# A helical minibinder against a plasmid stabilization protein

The target is a plasmid stabilization system protein, or possibly one domain of it. The site is a β-sheet face and its neighbouring loops, where hydrophobic side chains lie among charged ones. The binder has 74 residues and engages it through helices 2 and 3.

Target sequence: MFDINYSRQAAKFLRSLDNTDLSRMLKKIEKLKHHPILHDSKTVIGYNEKLYRVRVGNYRILYEVNYKDNLIGIIKIHKRSRVY

Starting binder: MMTLIEEIEEAVETFKELRKRLPSEYVSEIDELIRLSERYIYRVKEKGEYSEEDQQDFLDYLLFKIESFEAALQ

The predicted pose of the binder on its target:
């Protein structure tokens, strides 16, 4: 099981969420602690196996997996942009 | 005004400066990040890879790592 480290932006963003969105977000993060690469995780750089992004409702989590220290870094949480 | 790739280049210079100030146990990780970033920059500039959204994600990652290294200096 991985430990979680939040960036300053991510921690501040979580404090701004309403209870419903926060609960969904924390549930997703709890899944990452057990399985850092989920079926819906996407690599950010194809040749780098440590930097990922994953969706939670209308939000997106950018995160790093540090296998050496058994640590997940939550880098940024923000609302998704969509391009038609 | 700086472009995203210029901000990424600036982050690489910041890694080089931090490398001089951090304990030796951090050198391998910083060198890896410098190498990763220089390869990324090459792919953006010479191969036209990565959207602005992708570049923003990578910049955010580099800034996160800088924050972590700066904390180690405290």
């Amino acid at each position: 099981m991985f430990d979680i480290n939040y960036s300053r932006q991510a921690a501040k963003f979580l404090r701004s969420l309403d209870n419903t969105d926060l609960s969904r977000m924390l549930k997703k993060i709890e899944k990452l602690k057990h399985h850092p690469i989920l079926h819906d995780s996407k690599t950010v750089i194809g040749y780098n196996e440590k930097l990922y992004r994953v969706r939670v409702g209308n939000y997106r989590i950018l995160y790093e997996v540090n296998y050496k220290d058994n640590l997940i870094g939550i880098i940024k949480i923000h609302k998704r942009s969509r391009v038609y | 005004m700086m472009t995203l790739i210029e901000e990424i280049e600036e982050a690489v210079e910041t890694f080089k400066e931090l490398r001089k100030r951090l304990p030796s146990e951090y050198v391998s990780e910083i060198d890896e990040l410098i190498r990763l970033s220089e390869r990324y920059i090459y792919r953006v500039k010479e191969k036209g890879e990565y959207s602005e959204e992708d570049q923003q994600d990578f910049l955010d990652y580099l800034l996160f790592k800088i924050e972590s290294f700066e904390a180690a200096l405290q």

All structures and outcomes here are computed, so each verdict reflects a predicted interface rather than a measured affinity. Each round mutates the parent, the best design so far, and is judged against it.

## Helix 3 on the sheet and helix 2 beside it

Round 1 makes Lys65→Ala in helix 3, where the lysine lies against target Glu64 and forms a salt bridge. Predicted binding is reduced. The variant has no reliable placement, but losing the charge pair is a plausible cause.

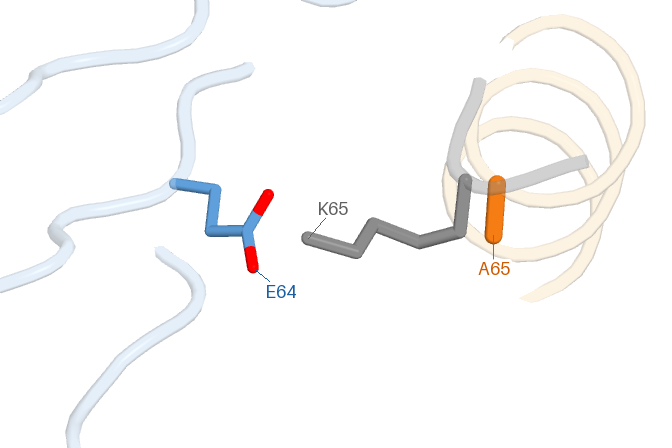
Lys65→Ala near target Glu64, with the old side chain gray, the new one orange and the target's residues blue. Here and below, any dashes link polar atoms that lie close in one sampled model; the text follows the consensus of the predictions, so the two can differ.

Round 2 tries Arg43→Leu in helix 2, at a residue resting against target Tyr47. Predicted binding is essentially unchanged, and the parent stays. Leucine still meets the ring, suggesting that this contact needs no charge.

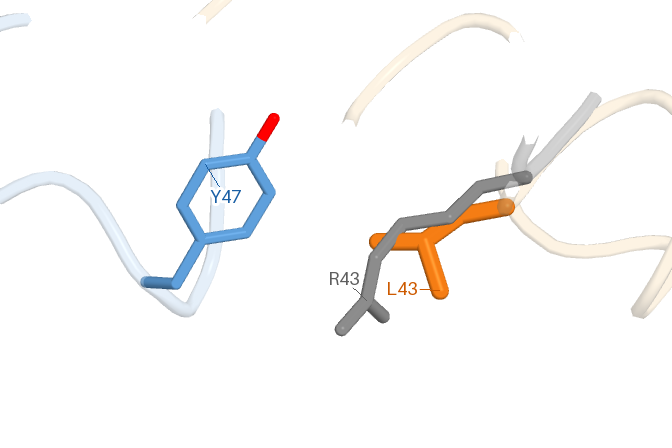
Arg43→Leu beside target Tyr47.

Round 3 combines Asp57→Trp and Phe64→Asn in helix 3. The aspartate pairs with target Arg53 and Arg60 and touches Leu62, while the phenylalanine covers target Ser7, Gly73 and Ile75. The result is a large predicted loss, with no dependable model of the complex. Removing either the salt bridges or the aromatic cover could be responsible.

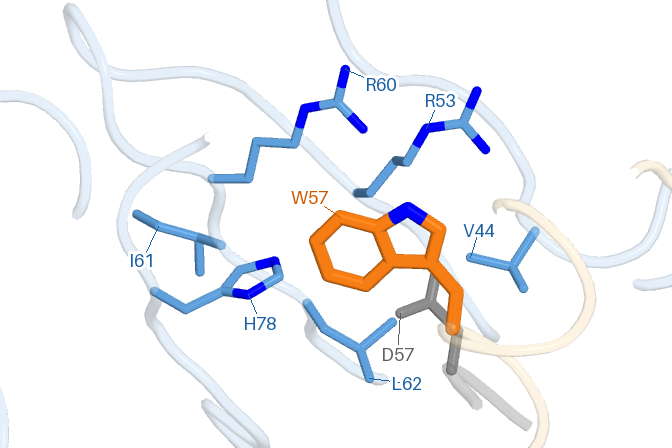
Asp57→Trp among target residues including Arg53, Arg60 and Leu62.

In round 4, Asp54→Ala accompanies Phe58→Trp on the same helix. The acid pairs with target Arg53, and the ring leans on target Ile45. The predicted effect is neutral, so neither is kept. Alanine only grazes Ile45, and tryptophan settles on target Leu51. Either the salt bridge is dispensable or the new packing offsets its loss.

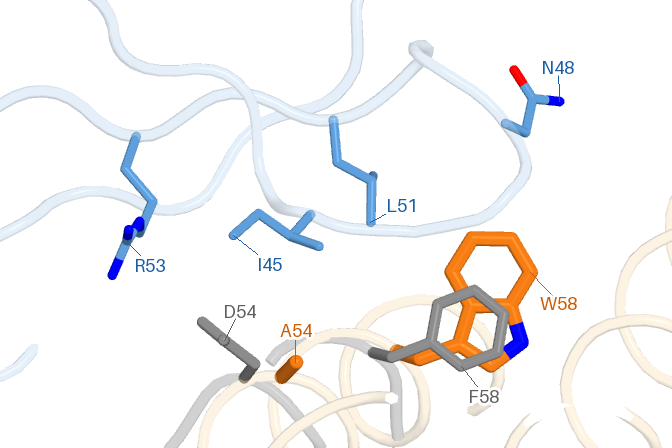
Phe58→Trp and Asp54→Ala with target Ile45, Asn48, Leu51 and Arg53.

Round 5 makes Phe58→Tyr and Lys65→Met, changing the partners of target Ile45 and Glu64, respectively. Together they are predicted to impair binding, and the binder's position becomes uncertain. Given round 1, the missing lysine charge is a suspect, though the tyrosine may contribute.

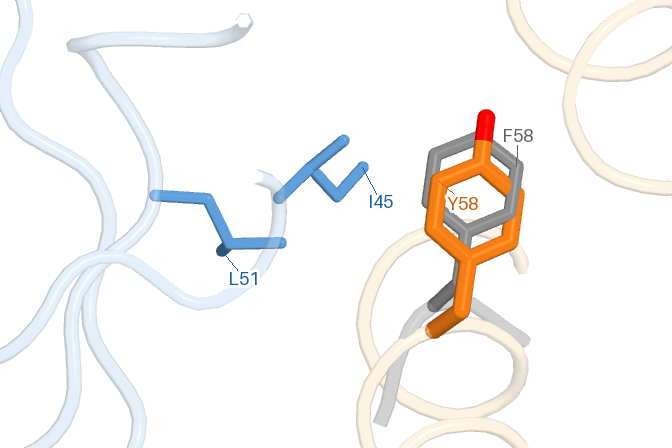
Phe58→Tyr near target Ile45 and Leu51.

Round 6 introduces Ser24→Pro and Lys47→Leu, at opposite ends of helix 2, where neither residue makes lasting contact with the target. Predicted binding holds level, and the parent is retained. The replacements also stay clear of the target, which probably explains the indifference.

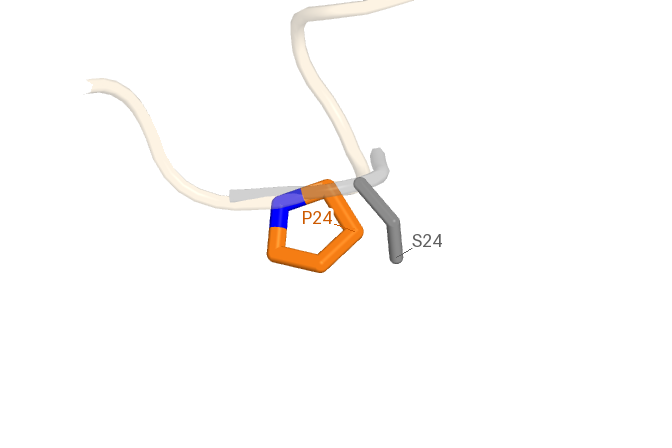
Ser24→Pro, with no target residue near enough to draw.

Round 7 returns to the arginine against target Tyr47 with Arg43→Asp. There is no appreciable predicted change, and the arginine stays. Aspartate hardly reaches the ring, so packing from this position seems to matter little.

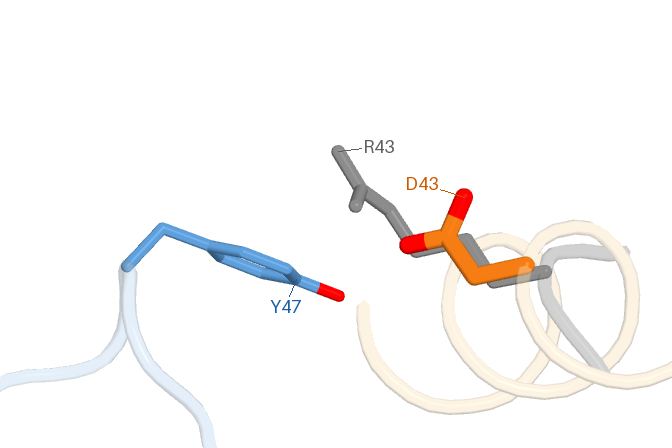
Arg43→Asp beside target Tyr47.

## The middle of helix 3

Round 8 makes Tyr61→Asn. The tyrosine nestles among target Leu51, Glu64 and Ile75 and hydrogen-bonds to the glutamate. Predicted binding is sharply reduced. No trustworthy bound arrangement emerges, but asparagine is presumably too short and polar to cover this patch.

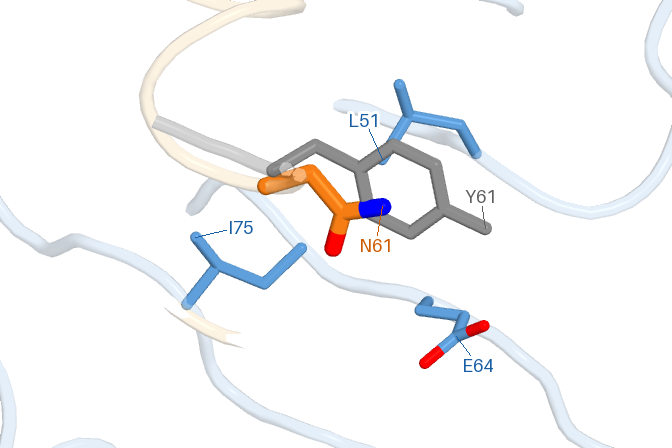
Tyr61→Asn, laid onto the parent's pose, with target Leu51, Glu64 and Ile75.

Next door, round 9 makes Asp60→Ser, replacing an acid that lies against target Lys76 in a salt bridge. The predicted effect is positive, and this variant becomes the parent. Serine touches Lys76 and hydrogen-bonds to it, while binder Asp57 takes over the salt bridge. Binder Glu67 also gains a hydrogen bond to the backbone of target Arg8. A small polar residue may let the lysine engage two partners, outweighing some packing lost at binder Arg43 and Lys65.

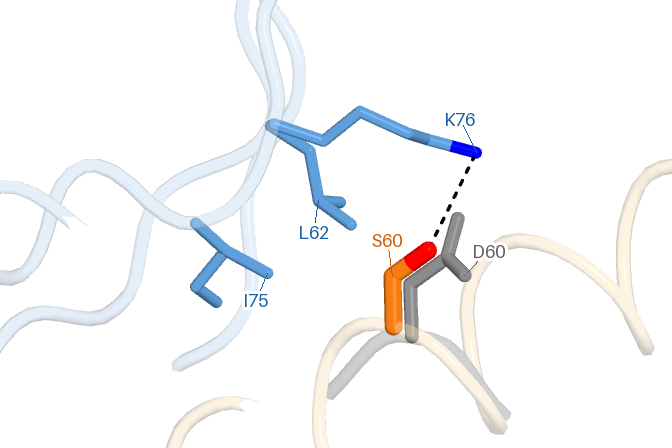
Asp60→Ser with target Leu62, Ile75 and Lys76.

Round 10 changes that hydrogen-bond partner of target Lys76 with Ser60→Gln. This brings a predicted loss, so serine remains. Glutamine only brushes target Leu62, Ile75 and Lys76, and the backbone bond to target Arg8 disappears. Polarity alone seems insufficient here, and the longer side chain probably fits less well.

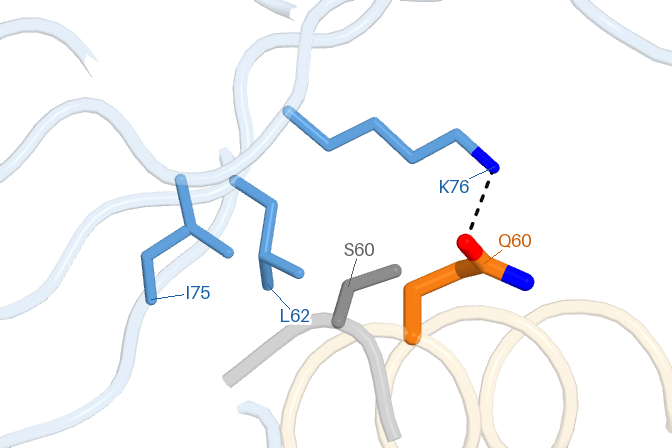
Ser60→Gln with target Leu62, Ile75 and Lys76.

## The end of helix 3 and the loop before it

Round 11 tries Ser68→Gln, late in helix 3, where serine makes only glancing contact with target Asn5. Predicted binding is about the same, and the mutation is not kept. Glutamine is just as peripheral. New contacts from binder Glu67 to target Ser7, and binder Glu70 to target Arg8, bring no evident benefit.

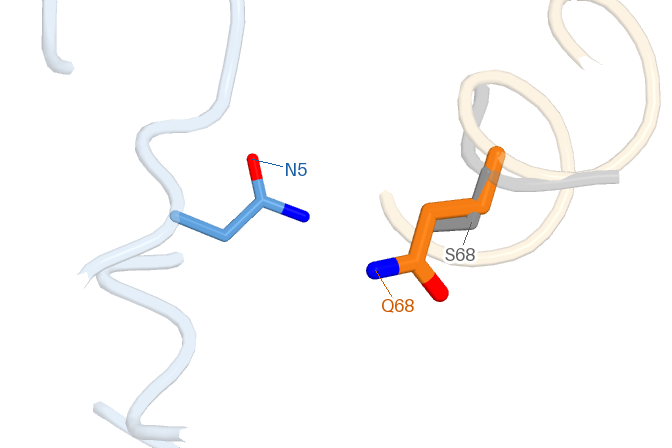
Ser68→Gln near target Asn5.

Round 12 makes Ser68→Arg at the same spot on the fringe of target Asn5. It is predicted to improve binding and is carried forward. Arginine also scarcely meets Asn5, so the contacts do not explain the result.

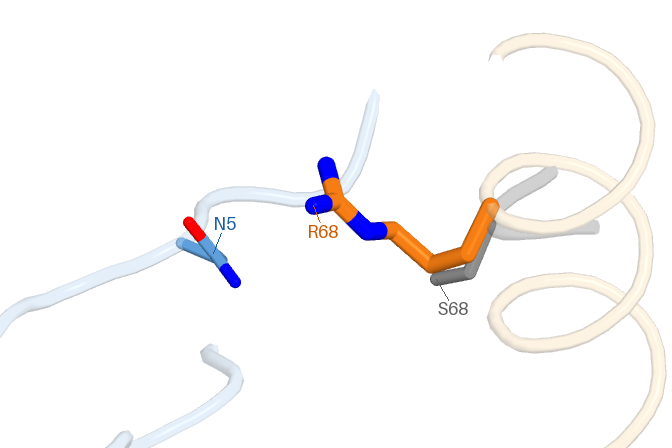
Ser68→Arg near target Asn5.

Round 13, Phe64→Tyr, alters the ring lying over target Ser7, Gly73 and Ile75. A predicted gain follows, and tyrosine joins the parent. The ring keeps its packing and adds a hydrogen bond to target Asn5. Since the hydroxyl is the only chemical difference, that bond is the likely reason.

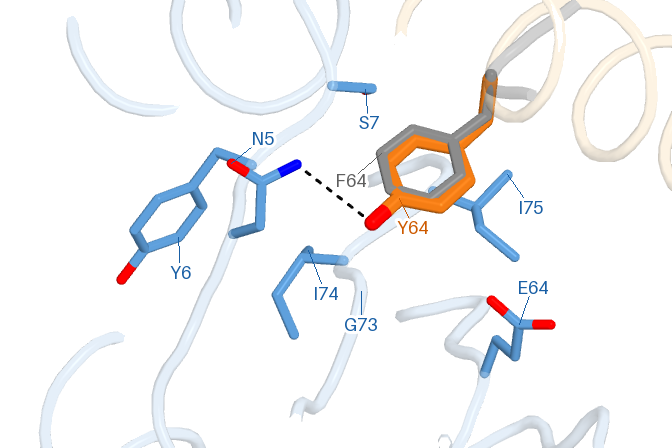
Phe64→Tyr among target residues including Asn5, Ser7, Gly73 and Ile75.

Round 14 pairs Tyr50→His, in the loop before helix 3, with Glu67→Arg. The tyrosine skims target Ile45 and Gly46, and the glutamate lies against target Arg8, hydrogen-bonding to its backbone. Predicted binding is improved, and both are kept. Histidine lightly touches target Tyr47, while arginine has no persistent partner.

Along helix 2, binder Glu32 gains a salt bridge to target Lys50 and binder Leu36 meets target Asn48, although binder Glu29 comes close to the like-charged target Glu64. The binder may be settling a little differently, but neither mutation can be credited alone.

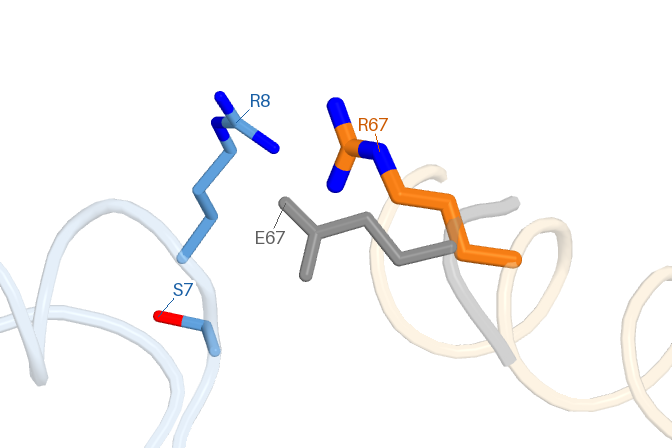
Glu67→Arg near target Ser7 and Arg8.

## The hydrophobic patch and the target's Tyr47 loop

Round 15 makes Tyr61→Arg, exchanging the ring that contacts target Leu51 and Ile75 and hydrogen-bonds to target Glu64. The predicted effect is negative, and tyrosine stays. Arginine still reaches both hydrophobic residues, forms a salt bridge with Glu64 and bonds to the backbone of target Glu49, while binder Leu36 shifts off target Tyr47 and Asn48. Taken with round 8, this suggests that a rigid aromatic ring suits the patch better than a short amide or a flexible charged chain.

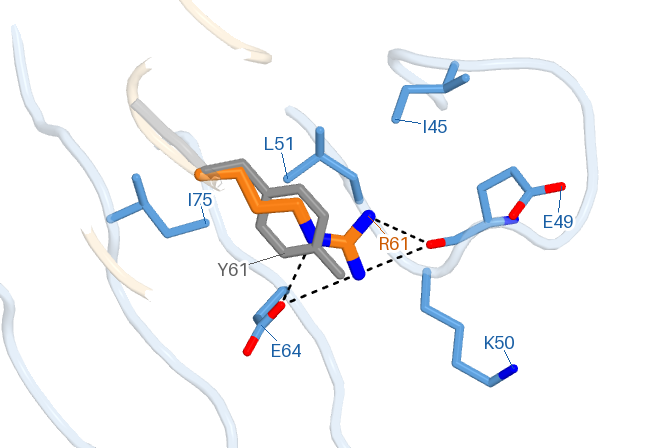
Tyr61→Arg among target residues including Glu49, Leu51, Glu64 and Ile75.

Round 16 makes Tyr40→Val in helix 2, where the tyrosine rests on target Ile45. The mutation gives a predicted gain and is kept. Valine contacts both Ile45 and target Tyr47. Binder His50 now lies against both as well and hydrogen-bonds to Tyr47. The smaller side chain probably makes room for the histidine to close in on the target's loop.

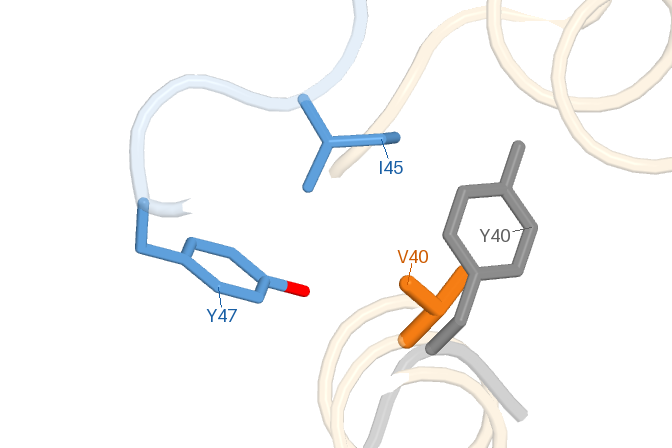
Tyr40→Val with target Ile45 and Tyr47.

## The whole interface

The round 16 design ranks highest, with predicted binding far better than that of the start. It carries Tyr40→Val, Tyr50→His, Asp60→Ser, Phe64→Tyr, Glu67→Arg and Ser68→Arg.

Final binder: MMTLIEEIEEAVETFKELRKRLPSEYVSEIDELIRLSERVIYRVKEKGEHSEEDQQDFLSYLLYKIRRFEAALQ

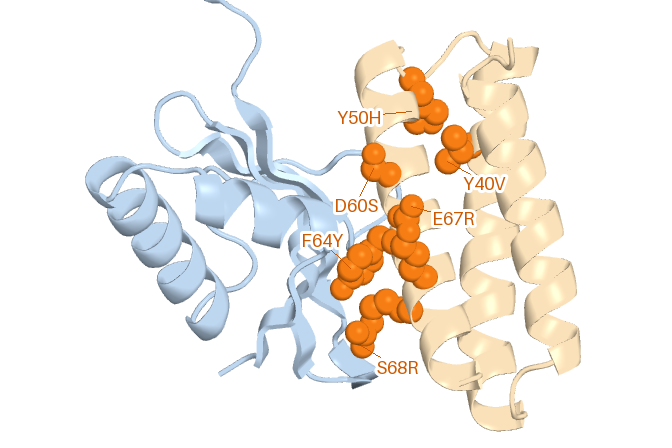
The final complex, with the target pale blue, the binder pale orange and the side chains that differ from the start as orange spheres.

The predictions favor a helix that lays aromatic rings on the target's sheet, each with a polar partner for its tip. Binder Tyr61 covers target Leu51 and Ile75 and bonds to Glu64, while binder Tyr64 covers target Gly73 and Ile75 and bonds to Asn5. Around them, the preferred design keeps complementary charges, with binder Lys65 facing target Glu64 and binder Asp57 between target Arg53 and Lys76, though the aspartate is never tested alone.

Binder position 60 does best with a small hydrogen-bonding residue. Position 40 favors a compact hydrophobic one, at least with His50 alongside to meet the target's Tyr47 loop. Arginine is favored at 68 for unclear reasons, and position 43 is tolerant. The changes to avoid, as predicted, are trading the ring at 61 for a polar or charged chain, removing the charge at 65, lengthening 60 to glutamine, and giving up the acid at 57 together with the ring at 64.